# Nanobody design against a DUF2442 domain-containing protein

The target is a DUF2442 domain-containing protein from Bacillota.

Target sequence: MIPRIRDIKTKDDYTLIVFFENDKVKEYNVKKLIKQNKNFEILKDKIIFNMVKVDPGGYGISWNDNIDLSEYELWINGKEIE

Starting nanobody (VHH), numbered sequentially along the chain: QVKLEESGGGLVQAGGSLRLSCAASERSVSNYNMAWFRQAPGAEREFVAVISGIGGSPYYADSVKGRFTISRDNAKVTVYLQMNNLKREDTAVYFCAVTRLGRRPLTPEGVDYWGQGTQVTVSS

Here is the predicted structure of the unmutated complex.
């Protein structure tokens, strides 16, 4: 089962640190996403990139109404750390 | 409006194989998650498999793991479902689905566009 997201942090270089409710922590780098999807190009601006928040319920993260990622994407394509 | 055209359904004996295809009419969804759902008679539409739009990483419902393989051809904006070792329980209408990256692709409520469905019937 895909766990809900408990918390999110950012670090250089365009990397999300995703804390899941099952206590797993994964890194997700958005550079590939920025290059492949025009909707995400504004994340090149580090101020905007760092504004990310966990959606109510933990089923995703959002930068705004149009720029978001689901818990599915972060879990499946994230890289476990530690 | 994006149109999804499924093909490859049919009648097959238990233990047999089928390959489903679904082509999207527009490249605007080429980076969307592409998925298969199915609906058996009298049941709700259920998730089968999804492949990520940007990573190509597949995810499967437990009932089909090891038997079904999802893949995609991004140049043709087409998703495939290779179904092996089919069981009577796999009998359903199979629906192609596309979902933007911010929506949940494992639930029908997250789906942006649906295909019309293709019937798969597994006989004993």
């Amino acid at each position: 089962m895909i766990p809900r997201i408990r918390d999110i942090k950012t670090k250089d270089d365009y990397t999300l640190i995703v804390f899941f409710e099952n206590d797993k922590v994964k890194e997700y780098n958005v550079k590939k996403l920025i290059k492949q999807n025009k909707n995400f190009e504004i994340l090149k601006d580090k101020i905007i990139f760092n504004m990310v928040k966990v959606d109510p319920g933990g089923y995703g993260i959002s930068w705004n109404d149009n720029i978001d990622l689901s818990e599915y994407e972060l879990w499946i394509n994230g890289k476990e750390i530690e | 409006q994006v149109k999804l055209e499924e093909s490859g359904g049919g009648l097959v004996q238990a233990g047999g194989s089928l390959r489903l295809s679904c082509a999207a009419s527009e490249r605007s969804v080429s980076n969307y998650n592409m998925a298969w759902f199915r609906q058996a008679p009298g049941a709700e539409r259920e998730f089968v498999a999804v492949i990520s739009g940007i990573g190509g990483s597949p995810y499967y419902a437990d009932s089909v793991k090891g038997r079904f393989t999802i893949s995609r051809d991004n140049a043709k904006v087409t998703v495939y479902l290779q179904m092996n070792n089919l069981k009577r329980e796999d009998t359903a209408v199979y629906f192609c689905a596309v979902t933007r990256l911010g929506r949940r692709p494992l639930t029908p409520e997250g789906v942006d566009y649906w295909g019309q469905g293709t019937q798969v019937t597994v006989s004993s």

All structures and effects on binding described here come from computation, and none has been measured.

## The CDR3 and CDR2 loops

Round 1 makes L106F+P108V in CDR3, and by the model the variant is about as likely to bind as the starting design. An aromatic ring replaces a leucine, and valine frees the backbone from a proline's constraint. Neither design settles into a reliable position on the target, so there are no contacts to compare. The starting design remains the current lead.

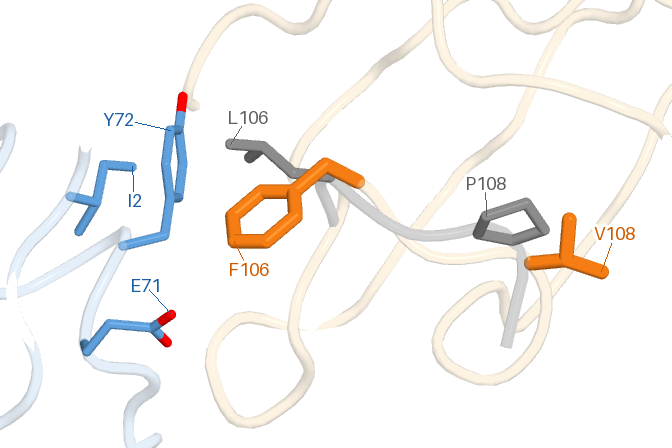
L106F+P108V is shown near target I2, E71 and Y72, with old side chains in gray, new ones in orange and target residues in blue. Throughout, dashed lines are the polar contacts of just the one model drawn; the discussion ignores those that don't recur across predictions.

In round 2, the CDR3 mutation G102Y gives what is expected to be a weaker binder, and it is dropped. Tyrosine adds a large ring where there was no side chain and restricts how the loop can bend. Either could matter, but the binding mode is still too uncertain to tell.

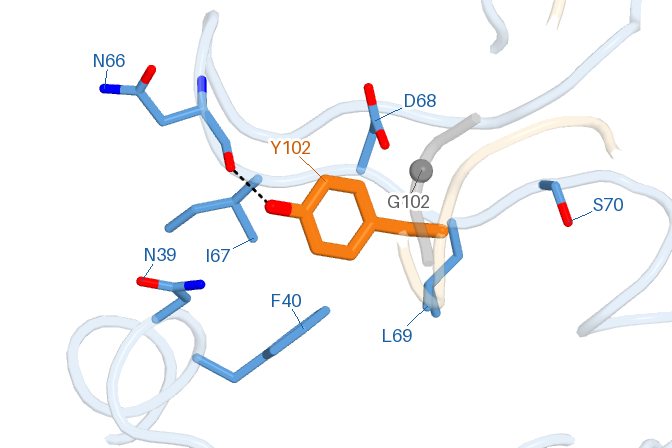
G102Y is shown with target residues including F40, D68, L69 and S70.

Round 3 combines Y59G in CDR2 with R104G in CDR3, and the result is less likely to bind, by the model. The binder gives up an aromatic ring and a long, positively charged side chain, which may leave it less surface to pack with. No dependable complex is available to check that idea, and the pair is discarded.

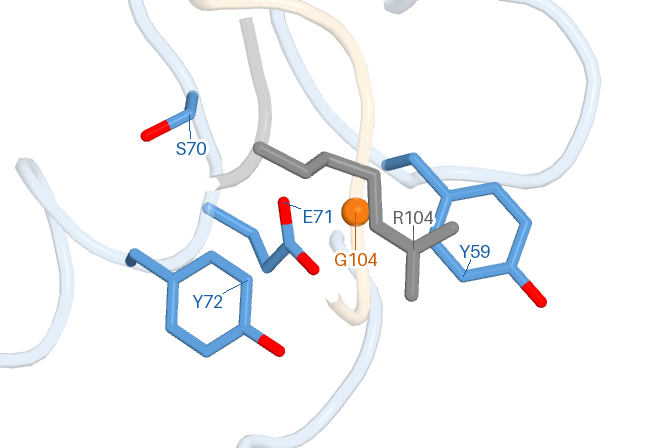
R104G is shown with target Y59, S70, E71 and Y72.

L101F+P105L, both in CDR3, is round 4, and it too is expected to be a weaker binder than the starting design. Both positions stay hydrophobic, but the side chains grow and the loop loses a proline that may help set its shape. The model cannot place this variant with confidence, and neither mutation is kept.

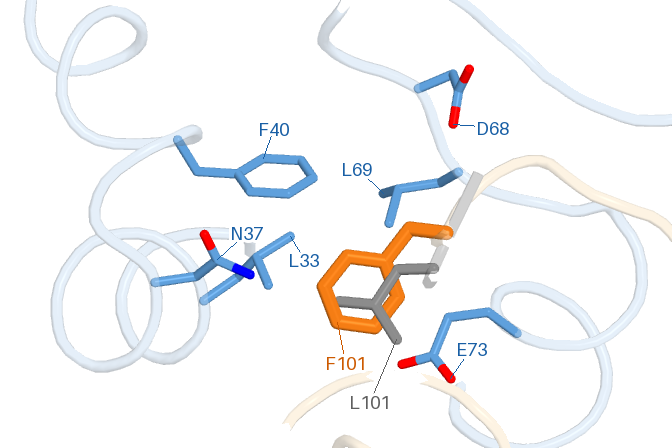
L101F is shown with target L33, N37, F40, D68, L69 and E73.

Round 5 pairs S57G in CDR2 with P105L in CDR3, which the model rates as less likely to bind. Both changes allow the backbone more freedom, and the position on the target stays unresolved. P105L is common to this round and the previous one, but it is never tested alone, so the blame cannot be pinned on it. The current lead is unchanged.

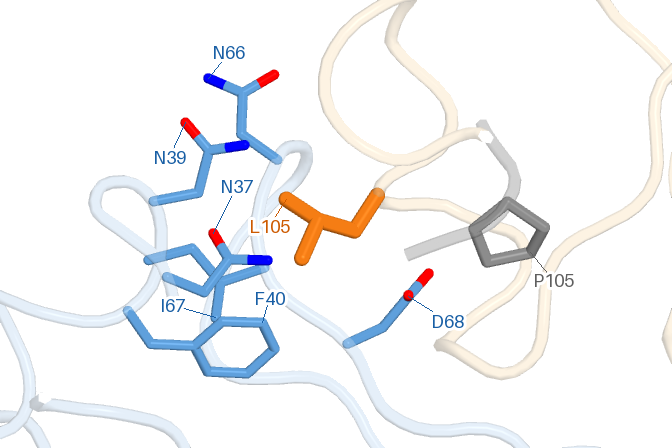
P105L is shown with the old binder laid onto the new pose, near target N37, N39, F40 and N66 to D68.

## CDR1, CDR2 and the base of CDR3

Round 6 introduces N31T in CDR1 and G55T in CDR2, and the design is expected to be a stronger binder. A credible complex now appears. Binder T31 rests against target L33 and Q36, both helical residues, and hydrogen-bonds to the neighbouring N37. Binder T55 touches and hydrogen-bonds to target N77 on another helix.

Threonine offers a methyl group for packing and a hydroxyl for hydrogen bonding, a combination that plausibly suits these amide-bearing patches. The two mutations arrive together, so neither can take the credit alone. Both go into the new current lead.

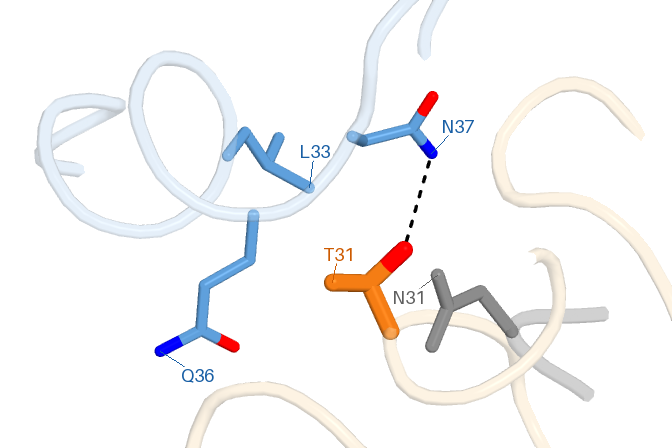
N31T is shown with target L33, Q36 and N37.

With S57I in CDR2, round 7 yields a design that is far more likely to bind, by the model. The serine only grazed target N77, whereas the isoleucine packs against target I76. Binder V50 and Y59 also come to lie against target Y72. Elsewhere the interface gives some ground: binder T31 leaves target L33, binder N33 loses a hydrogen bond to target E73, and the backbone of binder I54 loses one to target K32.

Because this is a single mutation, the gain belongs to S57I. The likely reason is that a branched hydrocarbon covers I76 and helps seat CDR2 on the hydrophobic face of that helix, which outweighs the lost polar contacts. S57I is carried forward.

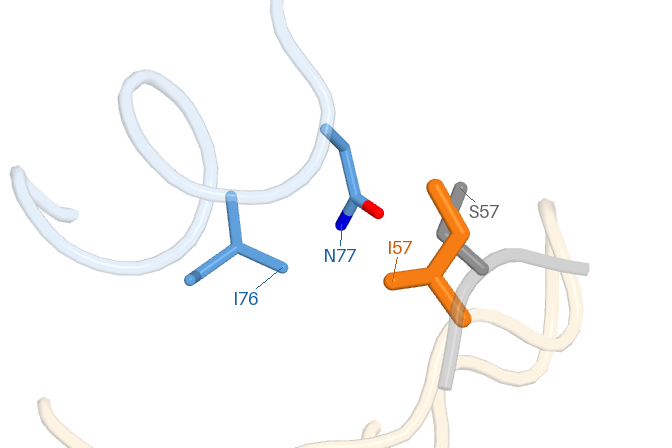
S57I is shown with target I76 and N77.

Round 8 applies T55G in CDR2 and T99I at the base of CDR3, giving an expected stronger binder. Returning to glycine removes the packing and hydrogen bond that binder T55 made with target N77, and leaves only a faint touch on E73 and N77. The backbone of binder I57 now hydrogen-bonds to N77 instead. Position 99 makes no consistent contact with the target as either threonine or isoleucine.

Glycine may let CDR2 settle closer, or I99 may support CDR3 from within the nanobody, but the contacts do not decide between these. T55 is evidently dispensable in this setting. The current lead now differs from the start by N31T+S57I+T99I.

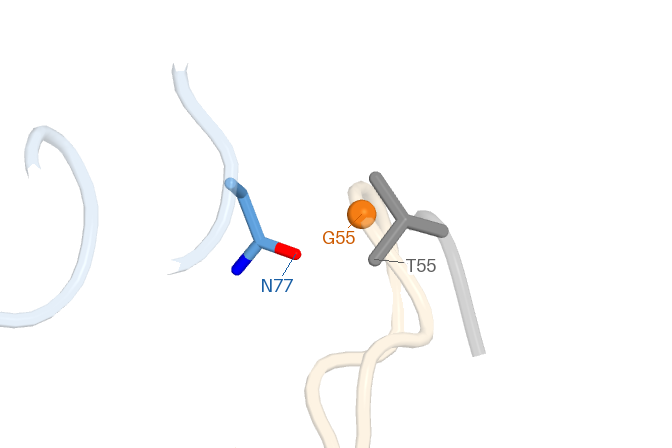
T55G is shown with target N77.

## Side chains facing the target's helices

In round 9, Y59M in CDR2 and R104W in CDR3 make the nanobody less likely to bind, by the model. Binder Y59 lay across target Y72 and I76, while methionine reaches only Y72. Binder R104 packed against the target's own Y59 and E71, and tryptophan shifts to target I2, E71 and Y72. In CDR1, T31 regains target L33, and Y32 packs against and hydrogen-bonds to target N37. In CDR2, however, V50 loses target Y72 and the I57 backbone loses its bond to target N77.

The new contacts apparently do not make up for a looser CDR2. Removing a positive charge beside the acidic E71 could also contribute. The current lead stays as it is.

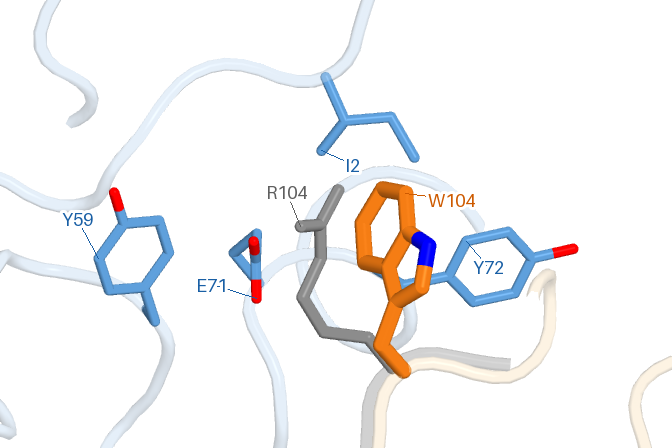
R104W is shown with target I2, Y59, E71 and Y72.

Round 10 tests T31Y in CDR1 with I57S in CDR2, and a much weaker binder is expected. Binder Y31 packs on target Q36 and N37 but lacks the threonine's hydrogen bond to N37. Binder S57 keeps the backbone bond to target N77 but no longer packs against I76 or N77. Round 7 suggests that losing the isoleucine accounts for much of the drop, though the tyrosine may add to it. Both mutations are rejected.

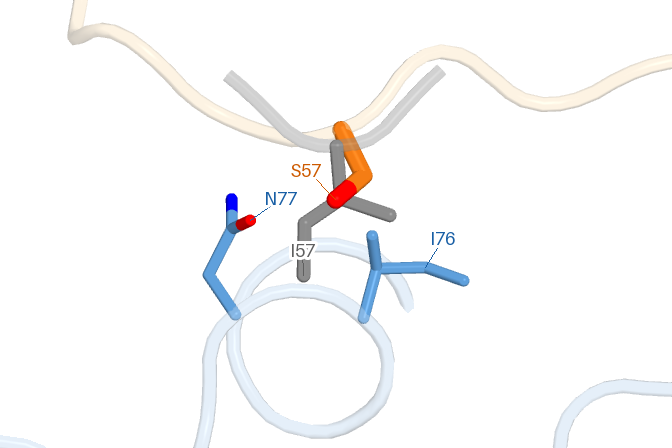
I57S is shown with target I76 and N77.

## CDR3 along the target's D68 to S70 strand

L101M, in round 11, is expected to be a weaker binder than the current lead. Binder L101 packs against target L33 and L69, and its backbone hydrogen-bonds to target S70, including a backbone-to-backbone link. Methionine preserves all of this and also reaches target E73. In CDR2, the hydrogen bond to target N77 passes from the I57 backbone to S52.

The extra contact brings no predicted benefit. A compact, branched leucine probably fits between the target's leucines better than a longer, more flexible chain, and L101 is retained.

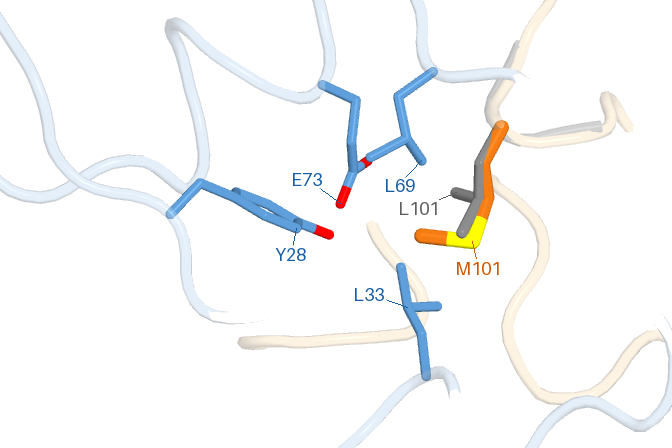
L101M is shown with target Y28, L33, L69 and E73.

Round 12 changes the same position with L101Q, and the model finds this design far less likely to bind. Its contacts match those of methionine, including the added E73, the intact bonds to S70 and the switch of partner at N77. The difference therefore seems to lie in chemistry. Glutamine puts a polar amide against target L33 and L69, where shedding its water is probably poorly repaid. Leucine stays, with the model preferring it to methionine, and methionine to glutamine.

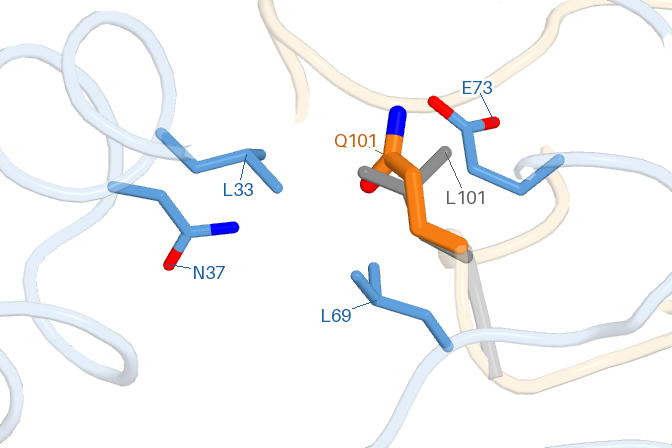
L101Q is shown with target L33, N37, L69 and E73.

G102V follows in round 13 and is expected to make a much weaker binder. Binder G102 only skims target D68, L69 and S70, yet with valine there the model no longer finds a trustworthy complex. Glycine may be needed because there is little room beside the strand, or because the loop takes a turn that other residues resist. Either reading fits the G102Y result of round 2, and the glycine is kept.

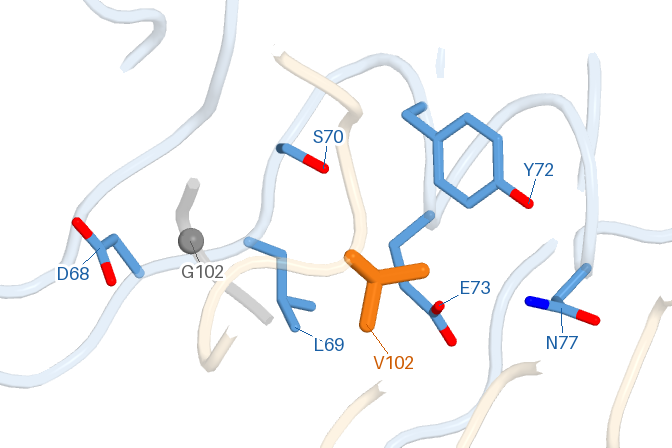
G102V is shown with the variant laid onto the earlier design's pose, near target D68, L69, S70, Y72, E73 and N77.

## The surface around target E71 and Y72

Round 14 makes T31N in CDR1 and R104I in CDR3, leaving the design far less likely to bind, by the model. In the current lead, T31 meets target Q36 and N37, and R104 lies against target Y59 and E71. The variant has no well-defined position on the target. Asparagine lacks the threonine's methyl group, and isoleucine has neither the reach nor the charge of arginine. Their effects cannot be separated, and neither is adopted.

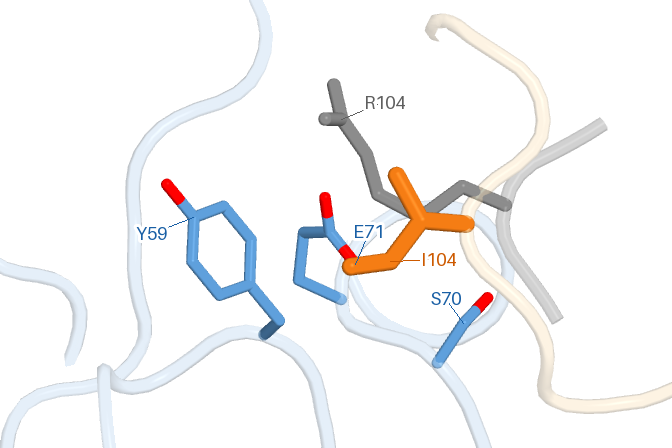
R104I is shown with target Y59, S70 and E71.

For round 15 the mutation is Y59W in the binder's CDR2, and the expectation is a weaker binder. Tryptophan covers target Y72 and I76 just as tyrosine does, and binder L101 picks up target F40. The I57 backbone, however, loses its bond to target N77, and binder S52 bonds there instead. The larger ring may nudge CDR2 out of its preferred seat, which would mean that size matters here as well as aromatic character. The current lead keeps its tyrosine.

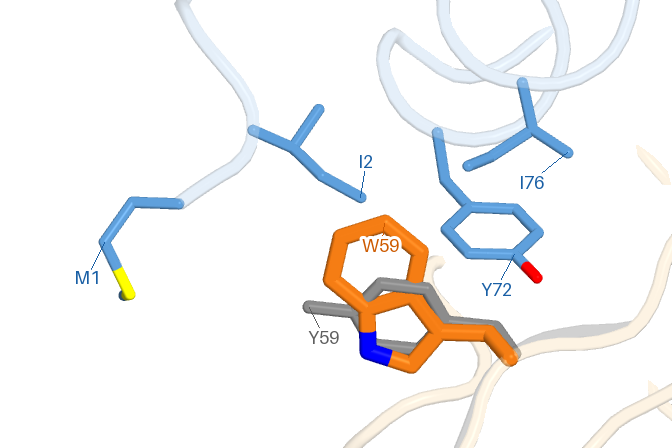
Y59W is shown with target M1, I2, Y72 and I76.

Round 16 combines Y59R in CDR2 with R103T in CDR3, and by the model binding becomes much less likely. Binder Y59 had covered target Y72 and I76, while R103 only brushed target S70. The variant cannot be placed reliably. A charged, flexible chain is probably a poor substitute for a ring on that hydrophobic patch, although R103 might matter in ways its slight contact does not reveal. The pair is set aside.

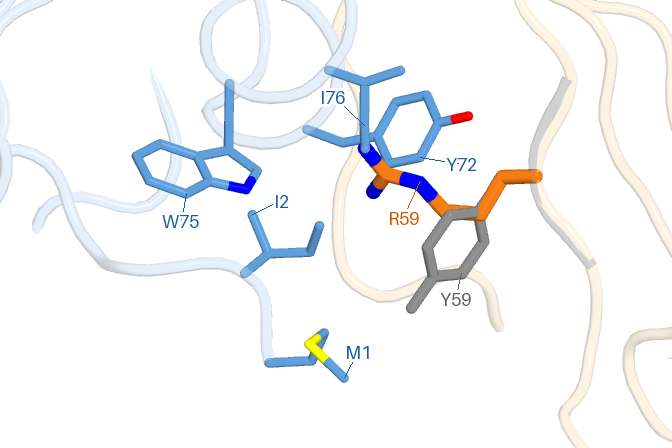
Y59R is shown with the variant laid onto the earlier design's pose, near target M1, I2, Y72, W75 and I76.

I57Y+Y59G, both in CDR2, is round 17, and it is expected to be a far weaker binder. It alters both of the residues that cover target I76, one of which also meets Y72 and the other N77, and no convincing complex remains. A tyrosine at 57 evidently does not make up for the one removed at 59, and it may itself be too bulky. The current lead stands.

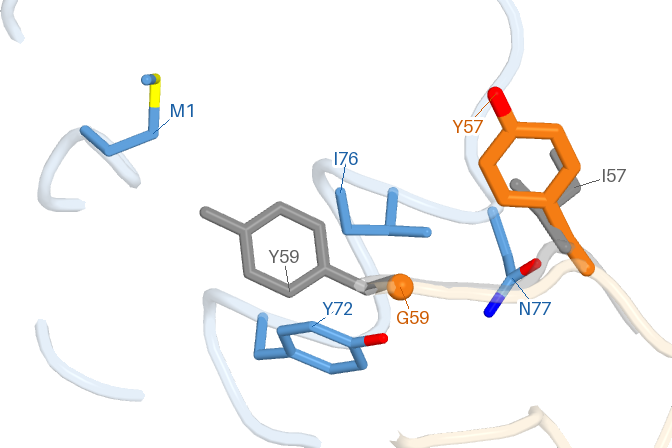
I57Y+Y59G is shown with the variant laid onto the earlier design's pose, near target M1, Y72, I76 and N77.

In round 18, Y59H in CDR2 and G102S in CDR3 produce a design that the model considers far less likely to bind. Histidine, smaller and more polar than tyrosine, hardly reaches target Y72 and loses I76. Binder V50 also comes away from Y72, and the I57 backbone bond to target N77 disappears. Serine at 102 does pack against target D68, but round 13 suggests that a side chain there may carry a cost. Either mutation could contribute, and neither is kept.

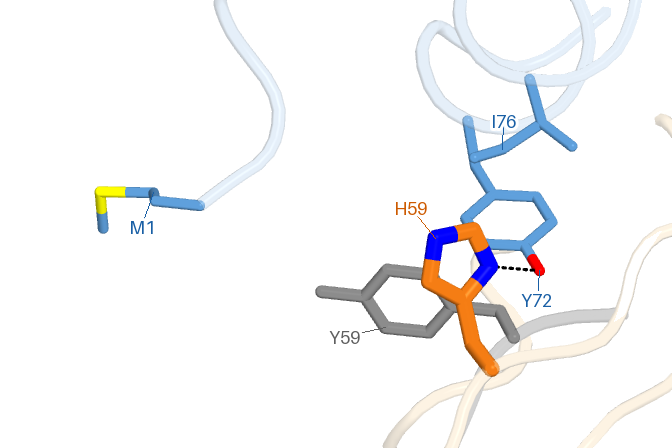
Y59H is shown with target M1, Y72 and I76.

## The final design and what the target favors

The best design is the lead from round 8, which carries N31T+S57I+T99I. It is expected to be a much stronger binder than the starting nanobody, and its interface is predicted with confidence.

Final sequence: QVKLEESGGGLVQAGGSLRLSCAASERSVSTYNMAWFRQAPGAEREFVAVISGIGGIPYYADSVKGRFTISRDNAKVTVYLQMNNLKREDTAVYFCAVIRLGRRPLTPEGVDYWGQGTQVTVSS

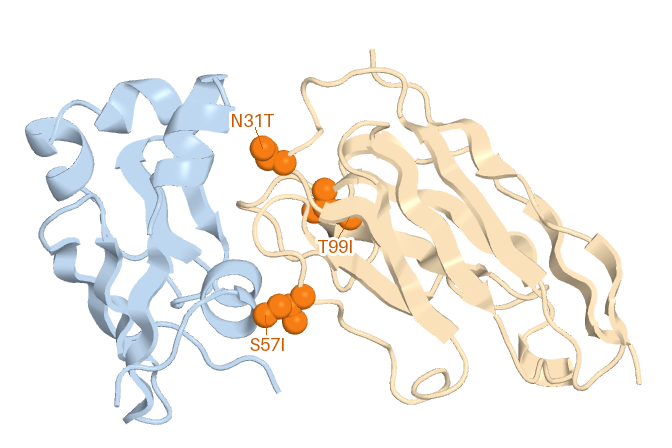
The whole final complex is shown with the target in pale blue, the binder in pale orange and the side chains that differ from the start as orange spheres.

The predictions favor hydrophobic cover for the target helix bearing Y72 and I76. Binder V50, Y59, P105 and L106 gather on Y72, while I57 and Y59 cover I76. The clearest gain comes from a branched hydrophobic side chain at 57, whose backbone also bonds to target N77 in the final design. At 59, tyrosine does better than tryptophan, and every design with a smaller or non-aromatic residue there fares worse, though always alongside another mutation.

In CDR3, the predictions favor leucine at 101, packed against target L33 and L69 with its backbone bonded to S70, followed by glycine at 102. Toward the edges, binder I54 rests on target K32 and L33, a small hydroxyl-bearing T31 meets target Q36 and N37, and a long, positive R104 lies by target Y59 and E71. The support for T31 and R104, as for G55 and I99, comes only from paired mutations.

The changes to avoid, by the model, are a polar or longer side chain at 101, added bulk at 102, and anything that strips packing from target Y72 and I76. Extra contacts elsewhere do not compensate in these rounds when CDR2 loses its hold on that helix.